The target is exonuclease SbcC from Thermohalobacteraceae.

Target sequence: MFSKDYSIDIDYSILLKNKVPLLVQDNTWKQLFRNVNDKNLITCKEQLESLLKEQEFTNKDLRALKIKKKKLMDKILEISHQANSEKKNERLDILQECKQRLLEMNDELDELTFKTETLPKKIREANFQLLKATIKYAYKELRTKQKNLTSVTQEIESLKNELRGLIEQKHDYEESINLTYKFLHGILGSKEMERLDNNLL

Starting minibinder sequence: SEAIREEIRYLQQLVEIISDLIGAFRAFLAGLEAAGGSEENREEAALVRRWIRGLREARADKRRRTREARRLLRALS

Predicted structure:
């Protein structure tokens, strides 16, 4: 009885078959819905934007870490080939630190790679939630506009009836005035009427 | 002679660290090969193989110097 129509019944496969874009990047969606003040729409929009930002940062961090790892591997090779014996303890310490950092970088790379592999599914889910929120808002707005259209249409009909009444009243006064002048003209003649009009009107 | 003994100890520690680093580079190479055969992965794997070869050459050099230092130490005693 209550709460029967709170979910939008849309098949998730529509996202795949119809190649639904990322809504926050779609020009038409942005024009119509970007600045809409609906709490559910805003929440879903921000969740998708947060995931897209996380994906961007994760990809950037992954690329930067790969570059740093290559630079570290080059440094390790260079230090390993040095023949200079004056800095023996420093060389051993530097190589040990490089080894430790390399092992840490491997773990960091694994974490970032896992995130890049799991984020696409989370983004698709968030985009689907935004699609449902968008459709729900759009139909709410359509219902409101249809109600207001009905109200305005009824008000127009009321004003038409009022206008018709005023037109009839105008015609009644014009007819009454004309008949009065005809009567007076028939009794008094043109000259006497003109004299009285000048004195009385 | 004490200087030579210290040199031998240093070279042995260096060989040990380089051996650990070769192991770490090989683990990285294994991960690249498991991720599949994209052109980027193949180029990176080739680079890592060159690094491993370079580290093995550096280790061989340090092992040779260790042997030479041991011969010198024996000649002085």
């Amino acid at each position: 009885m209550f709460s029967k129509d709170y979910s939008i019944d849309i098949d998730y496969s529509i996202l795949l078959k119809n190649k639904v874009p990322l809504l926050v990047q779609d020009n038409t969606w942005k024009q119509l819905f970007r600045n809409v003040n609906d709490k559910n729409l805003i929440t879903c929009k921000e969740q998708l934007e947060s995931l897209l930002k996380e994906q961007e940062f994760t990809n950037k961090d992954l690329r930067a870490l790969k570059i740093k790892k290559k630079k570290l591997m080059d440094k390790i090779l260079e230090i390993s080939h040095q023949a200079n014996s004056e800095k023996k303890n420093e060389r051993l310490d530097i190589l040990q630190e490089c080894k430790q950092r390399l092992l840490e970088m491997n773990d960091e790379l694994d974490e970032l790679t896992f995130k890049t592999e799991t984020l696409p599914k989370k983004i698709r889910e968030a985009n689907f939630q935004l699609l449902k929120a968008t459709i729900k808002y759009a139909y709410k707005e359509l219902r409101t506009k249809q109600k207001n259209l009905t109200s305005v249409t009824q008000e127009i009909e009321s004003l038409k009836n009022e206008l018709r009444g005023l037109i009839e009243q105008k015609h009644d006064y014009e007819e009454s005035i004309n008949l009065t002048y005809k009567f007076l003209h028939g009794i008094l003649g043109s000259k006497e009427m003109e004299r009285l009009d000048n004195n009385l009107l | 002679s004490e200087a030579i003994r210290e040199e031998i100890r240093y070279l042995q520690q260096l060989v040990e660290i380089i051996s650990d680093l070769i192991g770490a580079f090989r683990a990285f190479l294994a991960g690249l090969e498991a991720a599949g055969g994209s052109e980027e992965n193949r180029e990176e794997a080739a680079l890592v193989r060159r690094w491993i070869r370079g580290l093995r050459e550096a280790r061989a050099d340090k092992r040779r110097r260790t042997r030479e230092a041991r011969r010198l130490l024996r000649a002085l005693s």

All structures here are computed, as is every verdict on whether a substitution strengthens, weakens or preserves binding; nothing is measured.

Design 1 makes E44K in helix 2 of the starting binder and is expected to be a far weaker binder. E44 rests against the target's K70, whereas with lysine the binder cannot be placed reliably on the target. Repulsion between the two positive side chains is a plausible cause, though there are no new contacts to check it against. The start remains the incumbent.

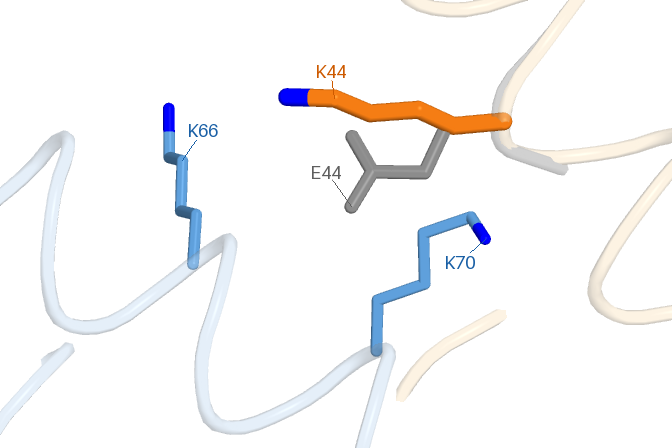
E44K beside target K66 and K70, with the old side chain in gray, the new one in orange and target residues in blue. Each close-up shows one of several predicted models, with close polar atoms joined by dashes; a bond that most other predictions lack is treated as absent in the text.

Design 2 tries E44D at the same position, and a stronger binder is expected. Aspartate keeps the negative charge on a shorter side chain, still lies against target K70 and now forms a salt bridge with it, which may account for the gain. Farther along helix 2, binder R65 picks up a contact with target N84. This design becomes the incumbent.

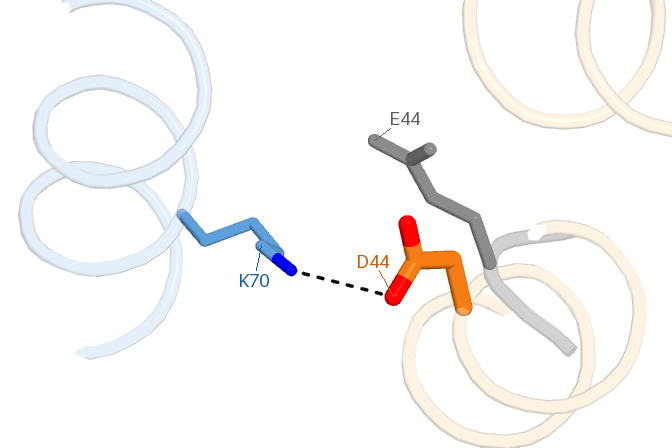
E44D with target K70.

Design 3 adds R65L, with little change in predicted binding. The arginine lies against N84 in a target loop, while leucine finds no lasting partner. That contact therefore seems to contribute little, and the incumbent keeps R65.

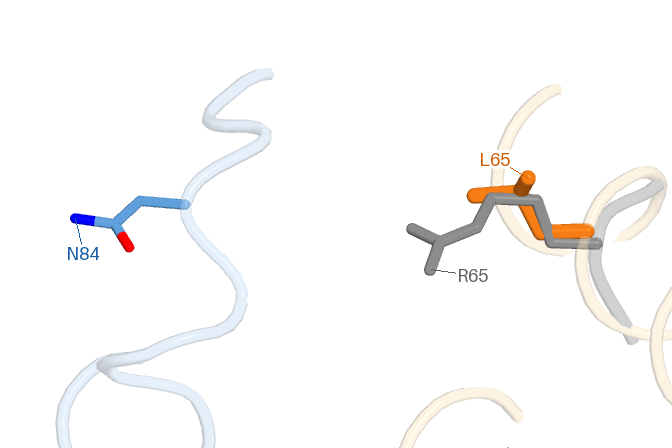
R65L with target N84.

Design 4, with A24I in helix 1, is expected to bind more strongly than the incumbent. Alanine only grazes target L102, but isoleucine reaches both L102 and L103. The larger, branched side chain probably buries nonpolar surface that a methyl group leaves uncovered. A24I is carried forward with E44D.

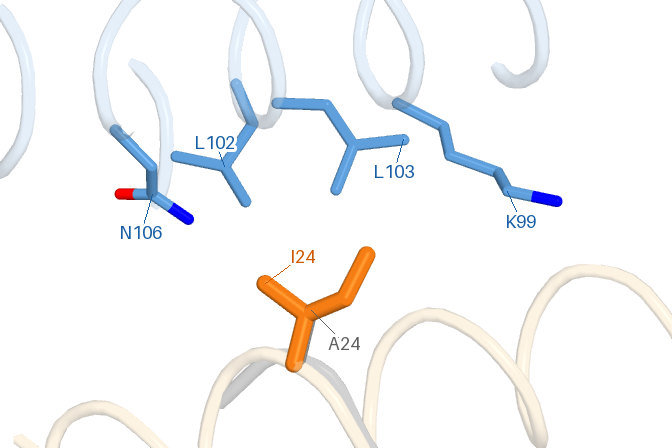
A24I among target K99, L102, L103 and N106.

Design 5 introduces L21Q in helix 1, and the prediction is a much weaker binder. Leucine sits against target I76 and K99. With glutamine the binder adopts a different pose, in which the new side chain meets target S80 and hydrogen-bonds to its backbone. A polar amide is likely a poor match for I76 and the hydrocarbon stem of K99. L21 stays.

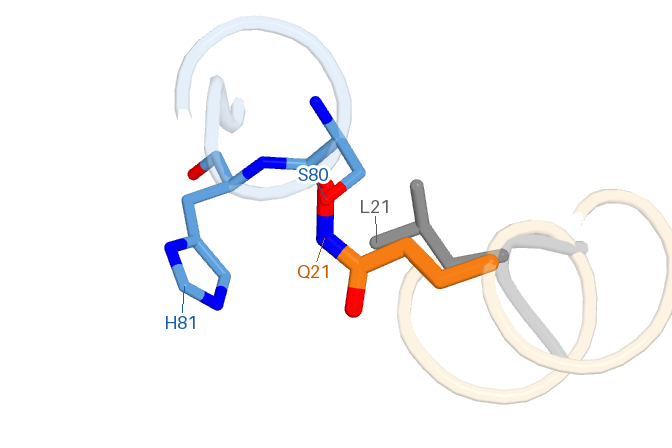
L21Q near target S80 and H81, with the old binder laid onto the new pose.

Design 6 carries F25N, also in helix 1, and is expected to be a stronger binder. Phenylalanine covers target M73, I76 and L102, whereas asparagine only brushes M73 and L102. Other binder contacts shift: I17 gains target L92, I24 gains target K99, F28 leaves target K69 and M73 for N106, and D44 loses its salt bridge to target K70. The local contacts do not explain the gain, although removing the ring may let helix 1 settle more favorably. The incumbent now holds E44D, A24I and F25N.

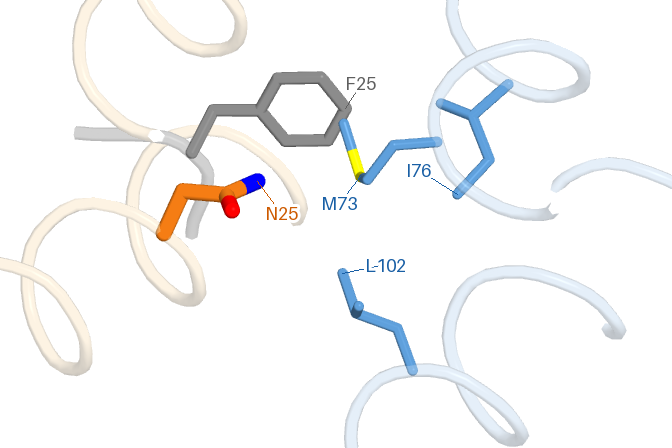
F25N with target M73, I76 and L102.

Design 7 places D20P in helix 1 and is expected to bind about as well as the incumbent. Aspartate lies along target K99 and forms a salt bridge with it; proline hardly reaches it. Binder E7 and Y10 gain contacts with target S85, while binder R65 stops resting on target A83. Proline usually strains a helix, so the tolerance is surprising, and the new contacts may compensate. The substitution is not kept.

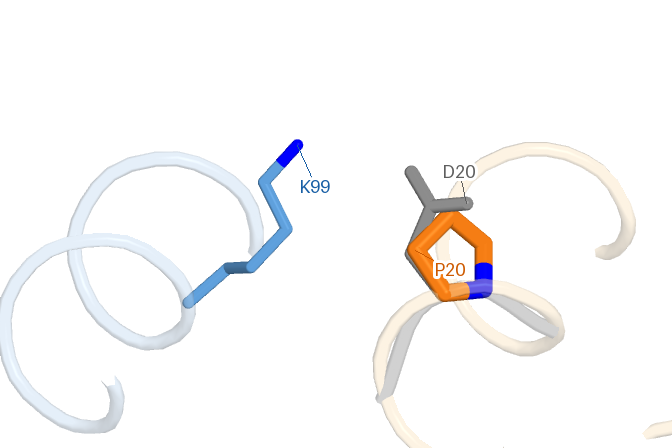
D20P with target K99.

In design 8, F28W in helix 1 leaves expected binding essentially unchanged. Tryptophan retains phenylalanine's contacts with target N106 and L109 and extends to D110. The extra reach brings no evident benefit, and F28 stays.

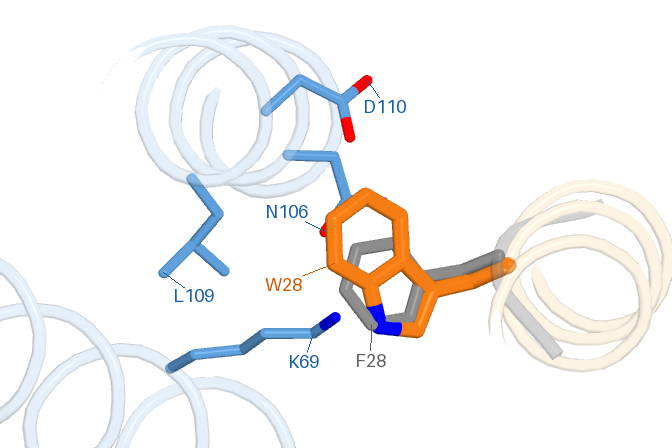
F28W among target K69, N106, L109 and D110.

Design 9 tests D20T, and the prediction is a comparable binder. Threonine remains against target K99 but cannot form the salt bridge. Binder I17 gains target Q96, and binder R65 loses its hydrogen bond to the backbone of target A83. Together with D20P, this suggests that the charge at position 20 is dispensable. The incumbent stands.

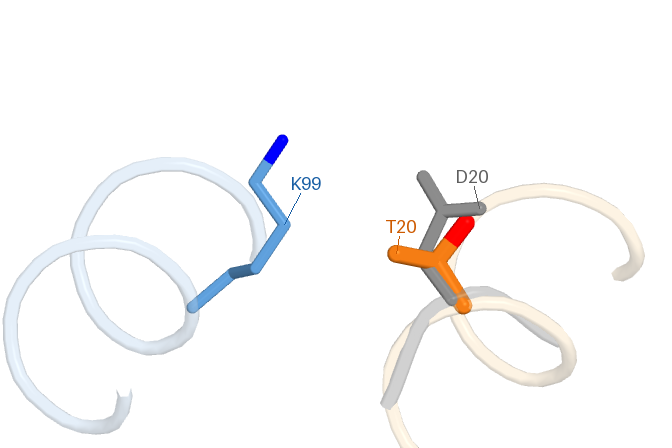
D20T with target K99.

Design 10 makes K62S in helix 2, with no clear change in predicted strength. Lysine hydrogen-bonds to the backbone of target S80 and Q82 but sits near the positive target R91. Serine instead hydrogen-bonds with target N84. Meanwhile, binder E7 moves its salt bridge from target K88 to K87, and target A83 gains a backbone hydrogen bond from binder Y10 while losing its contacts with binder R65. One polar network appears to replace another of similar value, and K62 is retained.

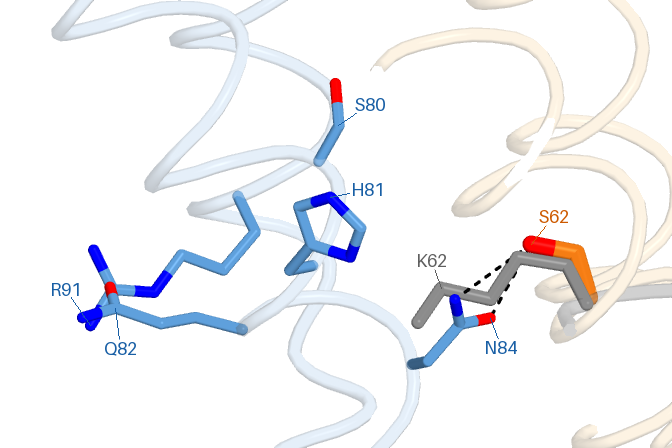
K62S with target S80, H81, Q82, N84 and R91.

Design 11, carrying F28E, is expected to be neither stronger nor weaker. Glutamate keeps the contact with target N106, gives up L109 and forms a salt bridge with target K69. It also brings a negative charge near target D110, which may offset the new pairing. The incumbent is unchanged.

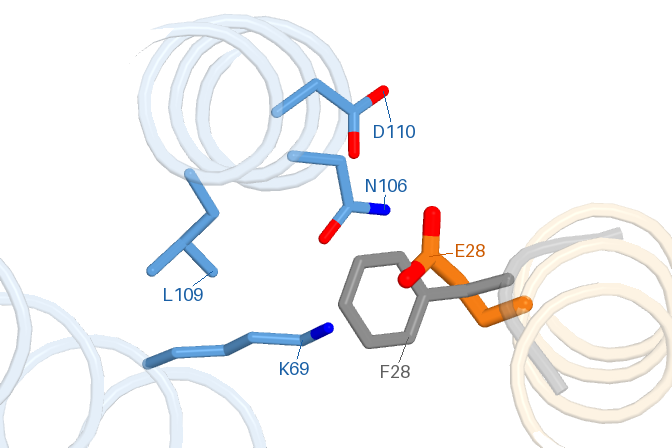
F28E among target K69, N106, L109 and D110.

Design 12 tries F28N, and predicted binding again holds level. The ring's contacts with target N106 and L109 give way to a hydrogen bond with target K69. Aromatic, acidic and neutral polar side chains all fare alike here, perhaps because each finds a partner nearby. F28 remains.

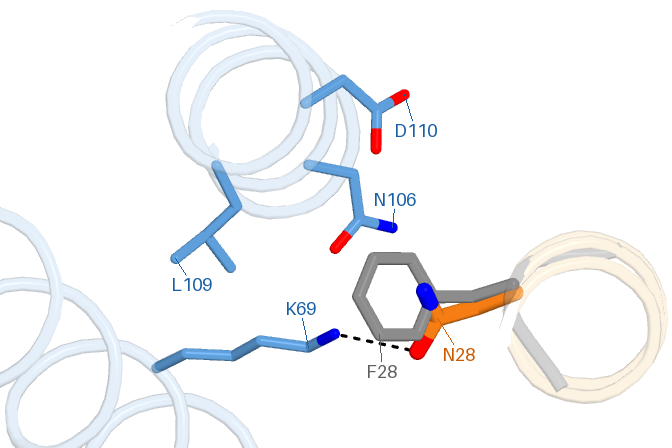
F28N among target K69, N106, L109 and D110.

With L55M in helix 2, design 13 is expected to match the incumbent. Leucine touches target L77, and the longer, more flexible methionine reaches M73 as well. Either nonpolar side chain seems adequate for this hydrophobic patch, and L55 is kept.

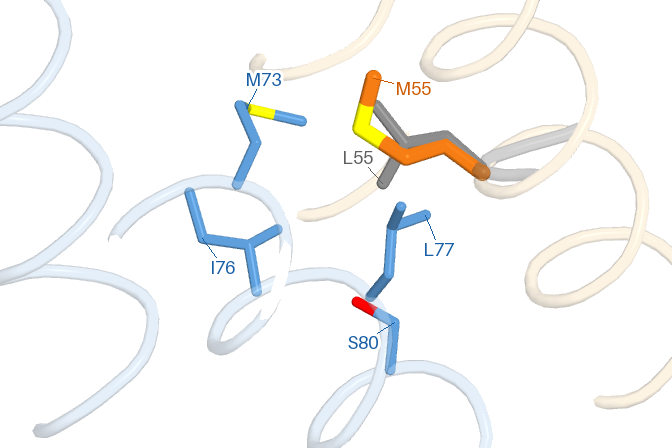
L55M with target M73, I76, L77 and S80.

Design 14 reverses a charge in helix 1 with E7K, giving a binder of similar predicted strength. The salt bridge to target K88 disappears, lysine makes no persistent contact, and binder R65 loses its hydrogen bond to the backbone of target A83. Unlike position 44, this site tolerates reversal, possibly because the lysine can turn toward solvent. E7 stays.

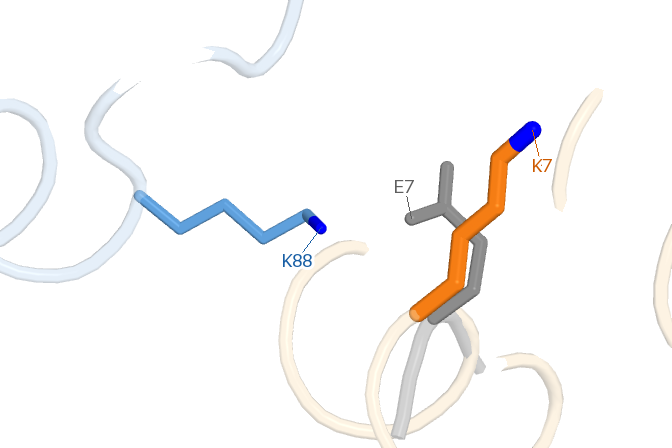
E7K with target K88.

Design 15 introduces R65M, and expected binding is about the same. In the incumbent, arginine rests on target A83 and hydrogen-bonds to its backbone. Methionine only skims A83, and binder K62 loses its hydrogen bond to the backbone of target S80. As with R65L, the loop contacts appear to matter little. The substitution is set aside.

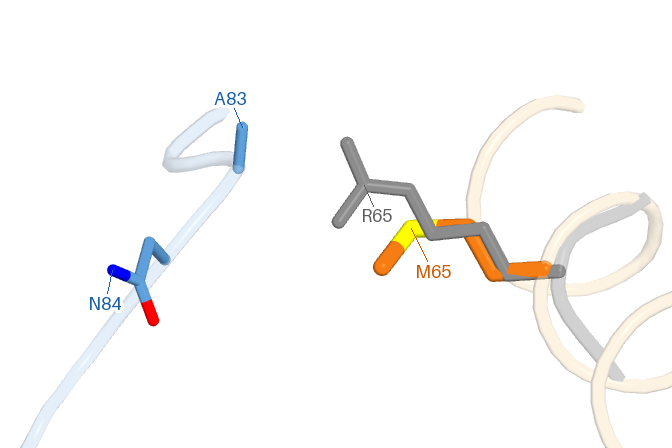
R65M with target A83 and N84.

Design 16 makes L21F and is predicted to bind on a par with the incumbent. Phenylalanine preserves leucine's contacts with target I76 and K99 and adds L95, C98 and L102, while binder I17 trades target L92 for Q96. Read alongside L21Q, this suggests that nonpolar character matters here more than added size. L21 is retained.

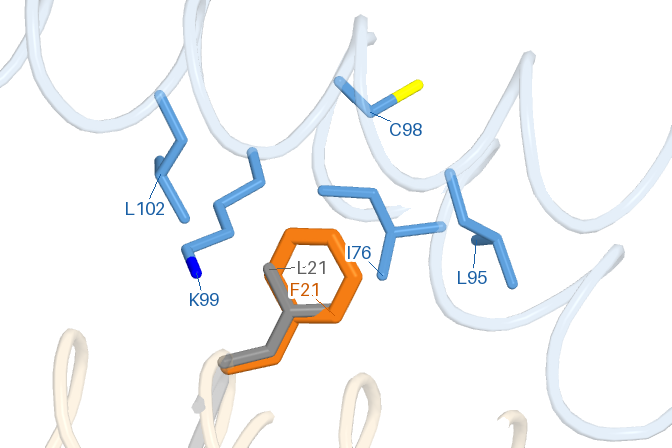
L21F among target I76, L95, C98, K99 and L102.

The best overall is design 6, which combines A24I, F25N and E44D. Its interface is modelled with confidence, and it is expected to be a far stronger binder than the start.

Final sequence: SEAIREEIRYLQQLVEIISDLIGINRAFLAGLEAAGGSEENREDAALVRRWIRGLREARADKRRRTREARRLLRALS

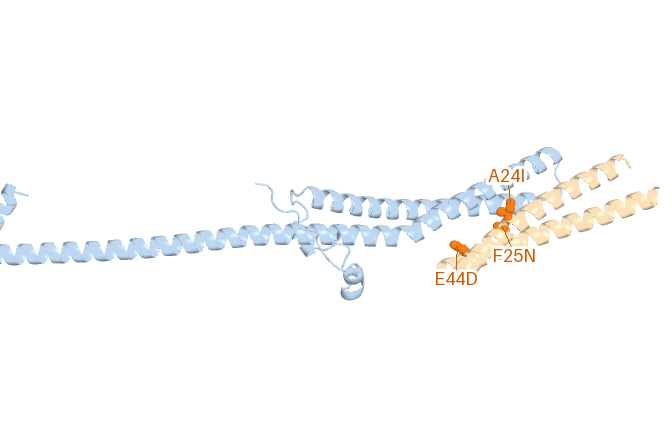
The final complex, with the target in pale blue, the binder in pale orange and the side chains of A24I, F25N and E44D as orange spheres.

For this target, the predictions favor a nonpolar face on binder helix 1, with leucine or phenylalanine at 21 against target I76 and K99, and isoleucine over alanine at 24 against target L102 and L103. At 25 they prefer asparagine to phenylalanine, for reasons that remain unclear. On helix 2 they favor an acidic residue at 44, preferably aspartate, near the target's lysines; in the final model, both D44 and binder E40 pair with target K66. Position 55 accepts leucine or methionine against target L77. Binder Y10, L14, I17 and W51 also line the interface, but their preferences are untested.

Binder positions 7, 20, 28, 62 and 65 tolerate every substitution tried, and extra contacts alone do not ensure stronger predicted binding. The changes to avoid, on these predictions, are a polar side chain such as glutamine at 21 and a positive one such as lysine at 44.